Designing a nanobody against thioredoxin

The starting design is a nanobody modelled against the helices and strands of a thioredoxin from Eubacteriales. All structures and binding effects here are computed predictions, not laboratory measurements.

Target: MKILELTEQNFEQYVMHSEKPVIVDFYAPWCAPCKSMAPVLEELSSEHPDCPIGKVNVDEYPNLAREFQVMSVPTFFLIKNGKPEKRVTGAVKKSELEKWCIQAES

Starting design: EVQLVESGGGLVQAGGSLRLSCAASGSTFNINSRRWYRQAPGKQRELVASITFGGSAYYVDSVKGRFTISRDNAENTLYLQMNSLKPEDTAVYYCWDLEIGDTITDYWGQGTQVTVSS

The predicted pose of the binder on its target:
């Protein structure tokens, strides 16, 4: 499954109204830790199709980043049933995000 | 802590209108999404509408064109204008607020009953 580029126009439908748990990656194109996470997220997305992953470019959508209180990148949220359930800032191990997907599937 | 109190529900004939209000008290940033949900008897609670800090609104298909969500940040009040009401809109309506700070916390109101008679 391809990681979806999220915008102000599609965020509510694809994330907040999703029937599946969604991981949202707030990132910036210049951010080296964000770039290091890209292959990790691609791998996780392919392994867990019931836990889609989307990404928000904070330079393009600063109001969306502000709505989620994103002060640094990368910041990851797990959103389940339209509610942010978990948050972590900074590059993280694949296993941490994988635990989110597994726990959210129940 | 945030407390939410819904009002404006009642009994109305099909085709009628109601305006729901949700007064929020306590400390909030008012920078987060706010929502209306509803729960009909024997059904799961479902999203009706949401509104972002910037005022962008989302509606489920069953209410588009009939319901309008709005917010008054100065009065910490969320509204749902419900027009052209149908019996299937009968439910307890709940407001929901999200606080994203050091922790992520959501708040629910107690609900207000809306009954639409045919």
């Amino acid at each position: 499954m391809k990681i979806l580029e999220l915008t102000e126009q599609n965020f509510e439908q694809y994330v907040m109204h999703s029937e599946k748990p969604v991981i949202v990656d707030f990132y910036a194109p210049w951010c080296a830790p964000c770039k290091s996470m890209a292959p990790v997220l691609e791998e996780l997305s392919s392994e867990h199709p019931d836990c889609p992953i989307g990404k928000v470019n904070v330079d393009e959508y600063p109001n969306l980043a502000r709505e989620f209180q994103v002060m640094s990148v990368p910041t990851f949220f797990l959103i389940k049933n339209g509610k942010p359930e978990k948050r972590v800032t900074g590059a993280v191990k694949k296993s941490e995000l994988e635990k989110w997907c597994i726990q959210a599937e129940s | 802590e945030v407390q939410l109190v819904e009002s404006g529900g009642g009994l109305v004939q099909a085709g009628g209108s109601l305006r729901l209000s949700c007064a929020a008290s306590g400390s909030t940033f008012n920078i987060n999404s706010r929502r209306w949900y509803r729960q009909a008897p024997g059904k799961q609670r479902e999203l009706v509408a949401s509104i972002t800090f910037g005022g962008s609104a989302y509606y489920v298909d069953s209410v588009k064109g009939r319901f309008t969500i709005s917010r008054d940040n100065a009065e910490n009040t969320l509204y749902l204008q419900m027009n052209s009401l149908k019996p299937e809109d009968t439910a307890v309506y709940y407001c929901w607020d999200l606080e994203i700070g050091d922790t992520i916390t959501d708040y629910w109101g107690q609900g207000t009953q809306v009954t639409v008679s045919s």

Numbering is sequential along each chain, not by an antibody scheme. On the helical side, binder Ser50 and Tyr58 hydrogen-bond to target Glu12 and His17 respectively, while binder Asn32, Ser33 and Thr52 meet target Glu67. Along the strands, the binder's CDR3 loop rests Leu98 and Ile104 on target Pro84, makes backbone hydrogen bonds to target Arg87, and forms a salt bridge from Asp106 to target Lys83. Each variant mutates the running best, initially this design, and only improvements carry forward.

Would arginine 35 to phenylalanine, threonine 52 to leucine and leucine 98 to arginine hurt the binder's grip? Prediction: yes, binding weakens. No reliable pose emerges. Losing Arg35's hydrogen bond to target Gly82 or putting a charge against nonpolar target Pro84 could be responsible.

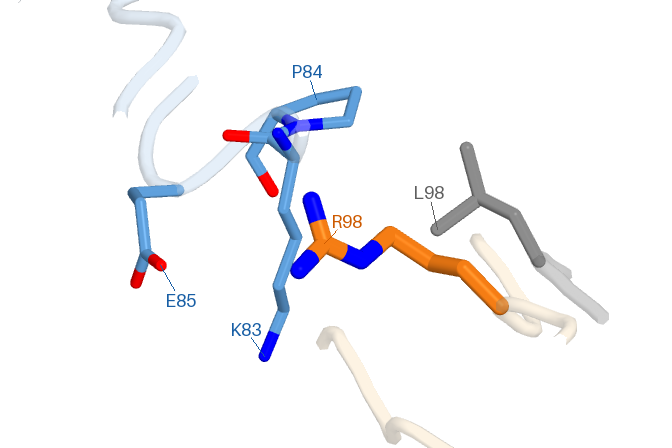
Leucine 98 to arginine, overlaid on the earlier pose, with the old side chain gray, the new one orange and target Lys83, Pro84 and Glu85 blue. Only one of the repeated predictions is pictured each time, with dashes for its possible hydrogen bonds; the description keeps to bonds found in a majority of the models.

Does tyrosine 58 to isoleucine, with glycine 101 to serine, strengthen the hold? Prediction: no, binding gets weaker. The pose is uncertain. Isoleucine probably cannot replace the ring lying on target Glu12 and His17, though either mutation may contribute.

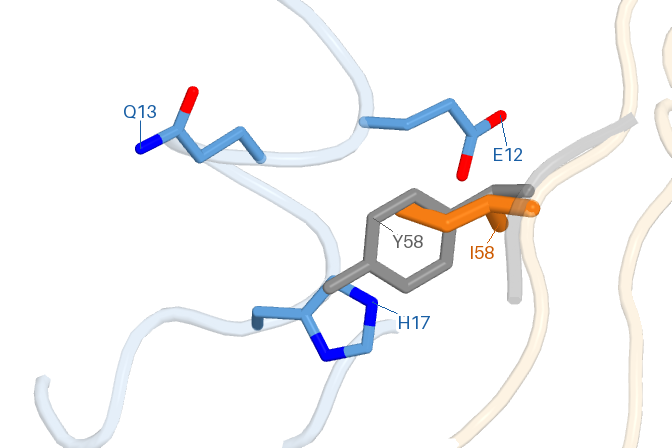
Tyrosine 58 to isoleucine, near target Glu12, Gln13 and His17.

Evaluate phenylalanine 53 to leucine with tryptophan 96 to methionine: better binder, worse binder, or equivalent? Prediction: better binder. Phe53 has no lasting contact, whereas Leu53 lies against target Asn63, Arg66 and Glu67. Met96 rests on target Lys83, which tryptophan only grazes. Binder Arg35 gains salt bridges to target Glu12 and Glu67, although some hydrogen bonds disappear. The slimmer side chains may fit more easily, and both carry forward.

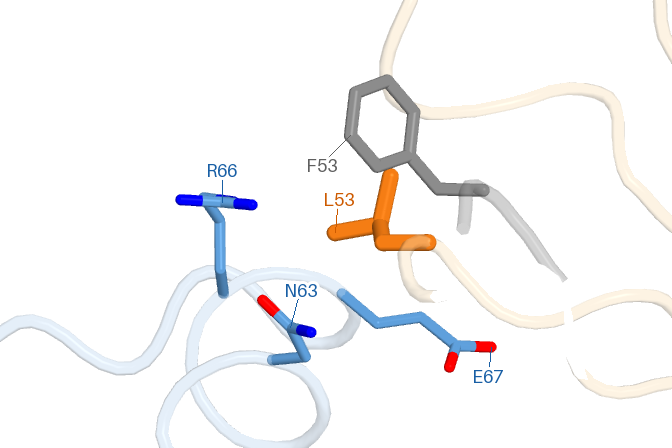
Phenylalanine 53 to leucine, near target Asn63, Arg66 and Glu67.

What is your verdict on serine 33 to glycine, methionine 96 to tryptophan and leucine 98 to phenylalanine: help, hindrance, or neither? Prediction: neither, really. Phe98 adds contact with target Phe68 and Trp96 still meets target Lys83, but binder Arg35 loses its salt bridges. Gains and losses may cancel.

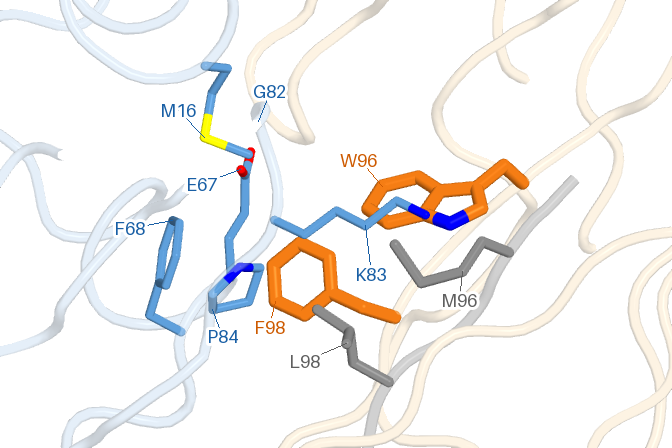
Leucine 98 to phenylalanine and methionine 96 to tryptophan, near target Phe68, Lys83 and Pro84.

Would serine 50 to proline and glycine 101 to proline hurt the grip? Prediction: yes, severely. The binder cannot be placed with confidence. Proline lacks the hydroxyl that Ser50 offers target Glu12, and its rigid ring may distort the backbone at either position.

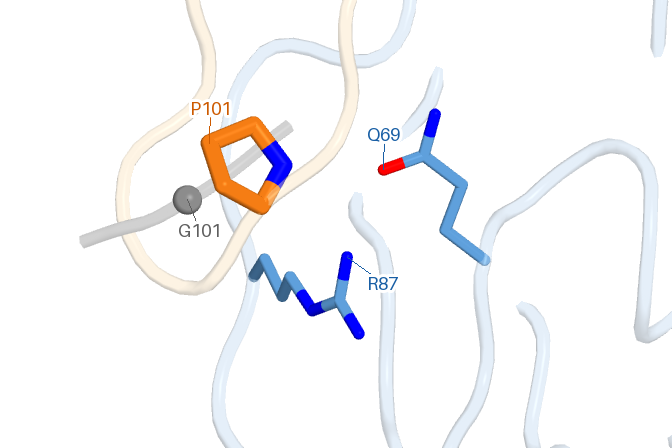
Glycine 101 to proline, near target Gln69 and Arg87.

Does serine 50 to aspartate, with serine 56 to glycine, strengthen the hold? Prediction: no, binding gets much weaker. No dependable pose results. Ser56 only brushes target Glu8, so the likelier problem is a negative charge replacing target Glu12's hydrogen-bond partner.

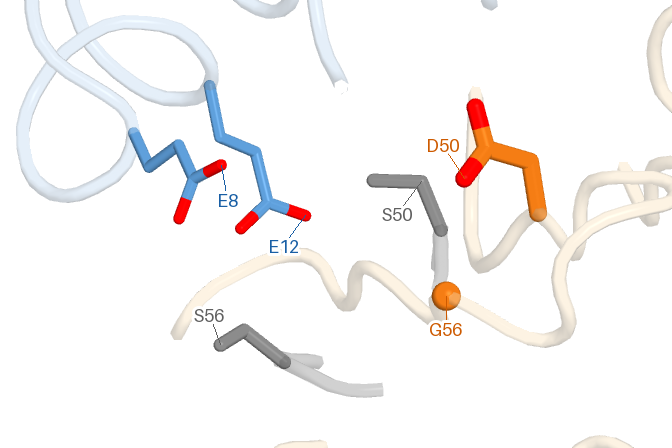
Serine 50 to aspartate and serine 56 to glycine, near target Glu8 and Glu12.

Evaluate serine 50 to arginine with isoleucine 104 to arginine: better, worse, or equivalent? Prediction: a far worse binder. The new contacts are uncertain. Arginine may be too large at 50, despite complementing target Glu12's charge, and too polar at 104, where isoleucine covers target Phe77, Pro84 and Lys86.

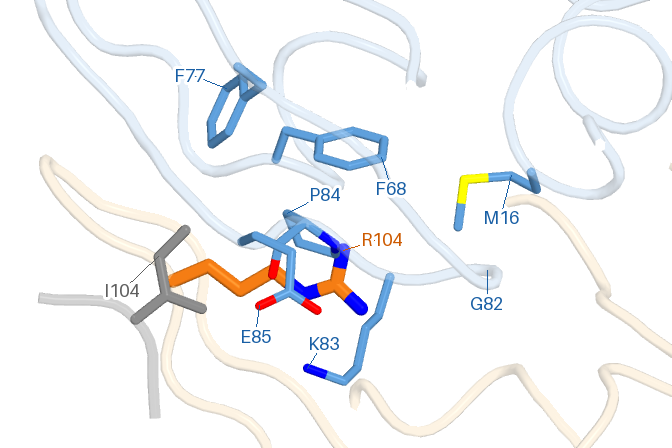
Isoleucine 104 to arginine, overlaid on the earlier pose near target Phe77 and Pro84.

Is phenylalanine 29 to serine, with threonine 105 to lysine, a help, a hindrance, or neither? Prediction: a hindrance. The pose becomes unreliable, yet neither original residue steadily touches the target, so the contacts do not explain this result.

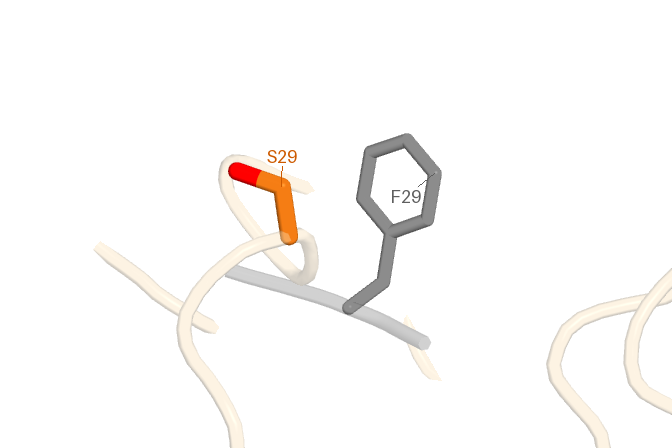
Phenylalanine 29 to serine, overlaid on the earlier pose, with no target residue close enough to draw.

Would isoleucine 104 to alanine and aspartate 106 to phenylalanine hurt the grip? Prediction: yes, binding weakens greatly. No clear pose remains. Alanine is probably too short to cover target Phe77 and Pro84, and phenylalanine cannot keep the salt bridge to target Lys83.

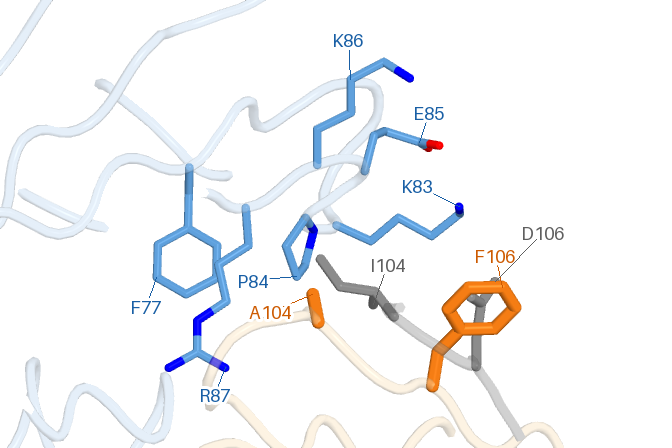
Isoleucine 104 to alanine and aspartate 106 to phenylalanine, overlaid on the earlier pose near target Phe77, Lys83 and Pro84.

Does serine 50 to glycine strengthen the hold? Prediction: no, binding gets weaker. This mutation alone leaves the pose in doubt. Ser50 both touches and hydrogen-bonds to target Glu12, and glycine presumably gives that up while loosening the backbone.

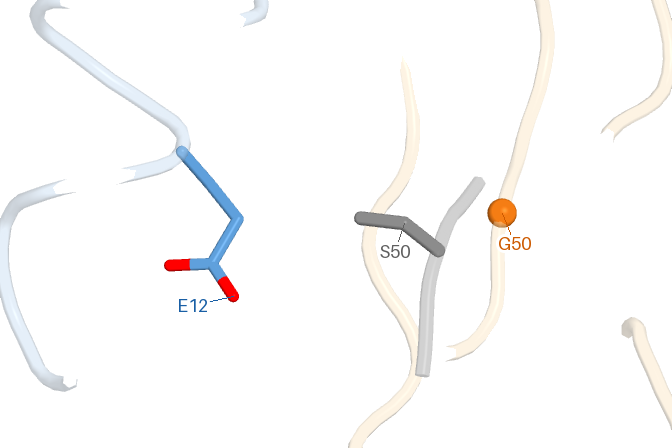
Serine 50 to glycine, near target Glu12.

Evaluate methionine 96 to tryptophan, leucine 98 to methionine and aspartate 106 to threonine: better, worse, or equivalent? Prediction: worse binder. The original residues all meet target Lys83 or Pro84, and threonine cannot form Asp106's salt bridge. With simultaneous mutations and no trustworthy pose, the cause stays open.

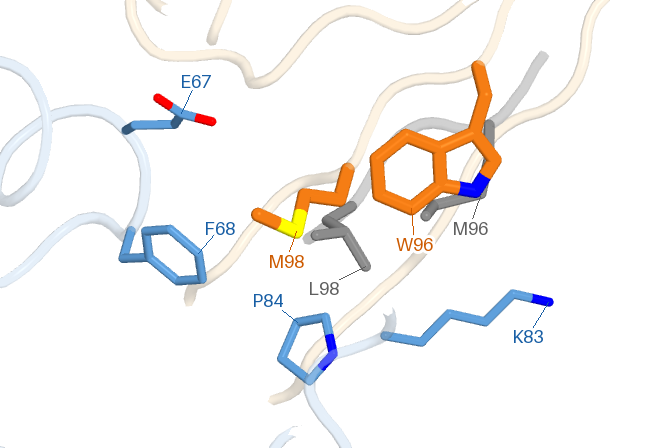
Leucine 98 to methionine and methionine 96 to tryptophan, near target Phe68, Lys83 and Pro84.

What is your verdict on serine 50 to alanine, leucine 53 to valine and leucine 98 to phenylalanine: help, hindrance, or neither? Prediction: neither, really. Ala50 touches target Glu12 without a hydrogen bond, and the shorter Val53 keeps target Asn63 but loses target Arg66 and Glu67. Phe98 again reaches target Phe68, possibly offsetting those losses.

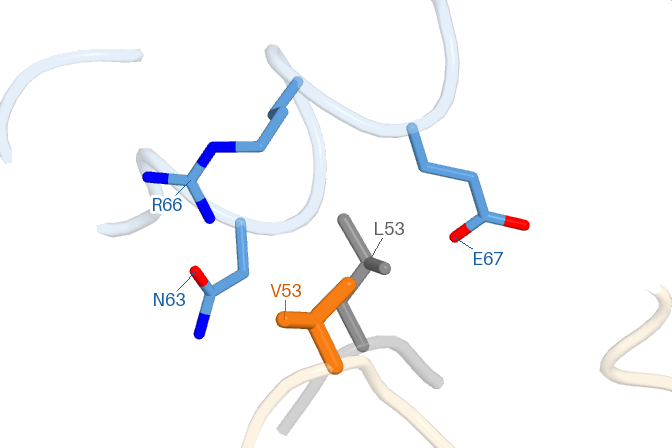
Leucine 53 to valine, near target Asn63, Arg66 and Glu67.

Would leucine 98 to phenylalanine alone hurt the grip? Prediction: no, it improves it greatly. The ring keeps leucine's contact with target Pro84 and extends to target Phe68, probably filling this nonpolar patch more fully. Binder Tyr37 and Arg45 also gain hydrogen bonds to target Asn81. Accompanying mutations apparently mask this benefit in the earlier Phe98 variants. Phe98 joins the running best.

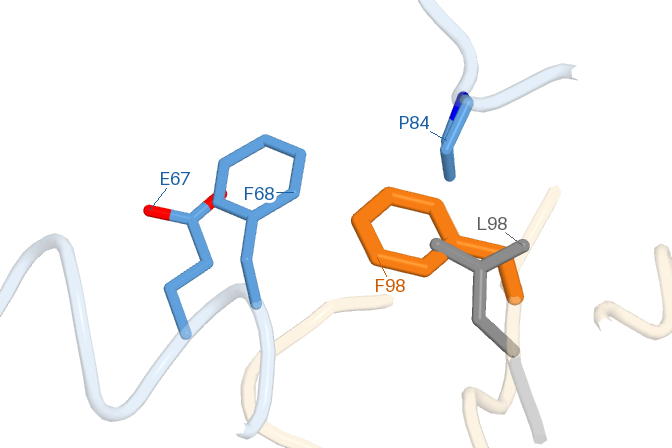
Leucine 98 to phenylalanine, near target Glu67, Phe68 and Pro84.

Do arginine 35 to serine, threonine 52 to serine and aspartate 106 to threonine strengthen the hold? Prediction: yes, binding strengthens. The salt bridges from binder Arg35 and Asp106 vanish, but binder Arg34 now pairs with target Glu12. Ser52 rests on that glutamate, which threonine only skims, and both it and binder Ser56 hydrogen-bond to target Glu8. This rearranged network may suit the acidic patch better. No single mutation earns the credit, and all three carry forward.

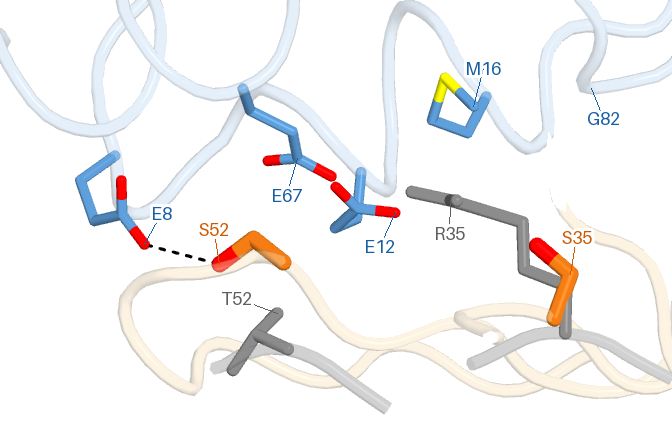
Arginine 35 to serine and threonine 52 to serine, near target Glu8, Glu12 and Glu67.

Evaluate serine 50 to tryptophan, glycine 55 to arginine and phenylalanine 98 to leucine: better, worse, or equivalent? Prediction: a far worse binder. The pose is unresolved. Tryptophan likely crowds the spot where Ser50 hydrogen-bonds to target Glu12 and His17, while leucine removes the ring that reaches target Phe68.

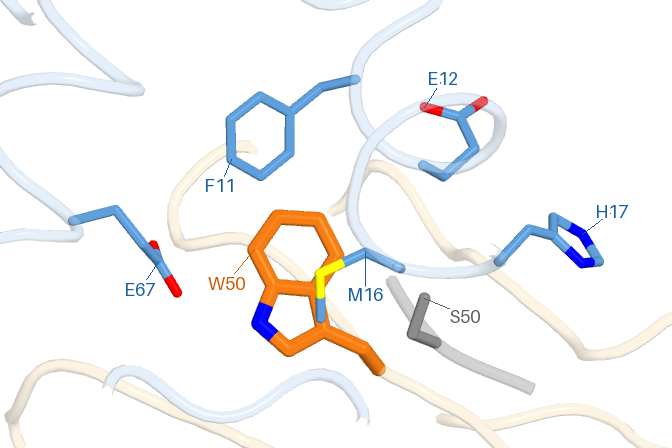
Serine 50 to tryptophan, near target Glu12, Met16 and His17.

Is glycine 101 to asparagine a help, a hindrance, or neither? Prediction: neither, really. Both residues hydrogen-bond to target Arg87 through their backbone, which probably explains why the added side chain matters little. Glycine stays.

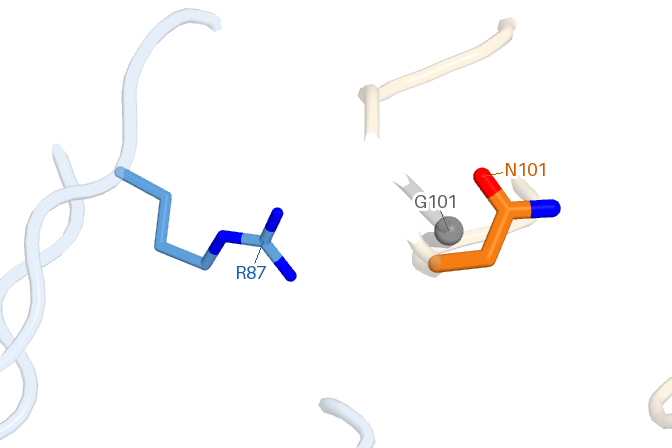
Glycine 101 to asparagine, near target Arg87.

Would phenylalanine 98 to tyrosine and isoleucine 104 to threonine hurt the grip? Prediction: yes, binding weakens sharply. Tyr98 leaves target Phe68 and lies against target Met16, Lys83 and Pro84. Thr104 gains a hydrogen bond to target Pro84's backbone but loses target Phe77 and Lys86. Both mutations bring hydroxyls to a largely nonpolar surface, a plausible mismatch, though their effects cannot be separated.

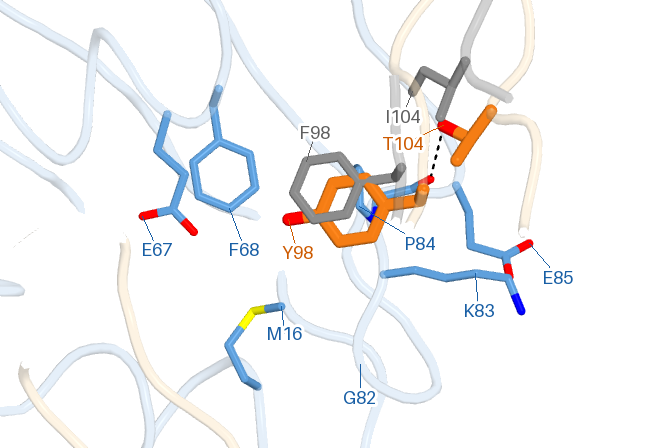
Phenylalanine 98 to tyrosine and isoleucine 104 to threonine, near target Met16, Phe68, Lys83 and Pro84.

The best design overall carries Ser35, Ser52, Leu53, Met96, Phe98 and Thr106, and is predicted to bind far better than the start.

Final design: EVQLVESGGGLVQAGGSLRLSCAASGSTFNINSRSWYRQAPGKQRELVASISLGGSAYYVDSVKGRFTISRDNAENTLYLQMNSLKPEDTAVYYCMDFEIGDTITTYWGQGTQVTVSS

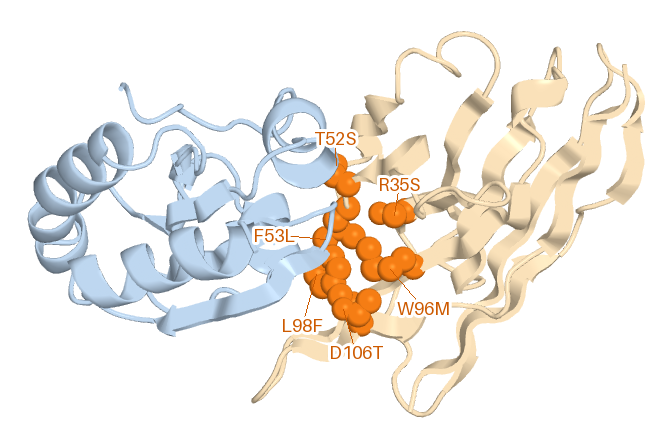
The final complex, with the target pale blue, the binder pale orange and side chains that differ from the start as orange spheres.

Against this target, the predictions favor nonpolar side chains over its Phe68, Phe77 and Pro84. Binder Phe98 gives the clearest individual gain, with Ile100 and Ile104 completing the cover. Nearby, binder Met96 and Trp108 lie along target Lys83, whose salt bridge is dispensable in the final combination, and the binder backbone at 101 and 102 holds target Arg87.

On the target's acidic side, around its Glu8, Glu12 and Glu67, the predictions favor small hydrogen-bond donors at binder positions 50, 52 and 56, with Arg34 supplying positive charge. Binder Leu53 and Tyr58 add aliphatic and aromatic packing against the helices.

The predictions discourage glycine, proline, charge or bulk at binder position 50, polar groups at 98, and short or polar side chains at 104. Apart from glycine at 50, these cautions are inferred from variants carrying several mutations at once.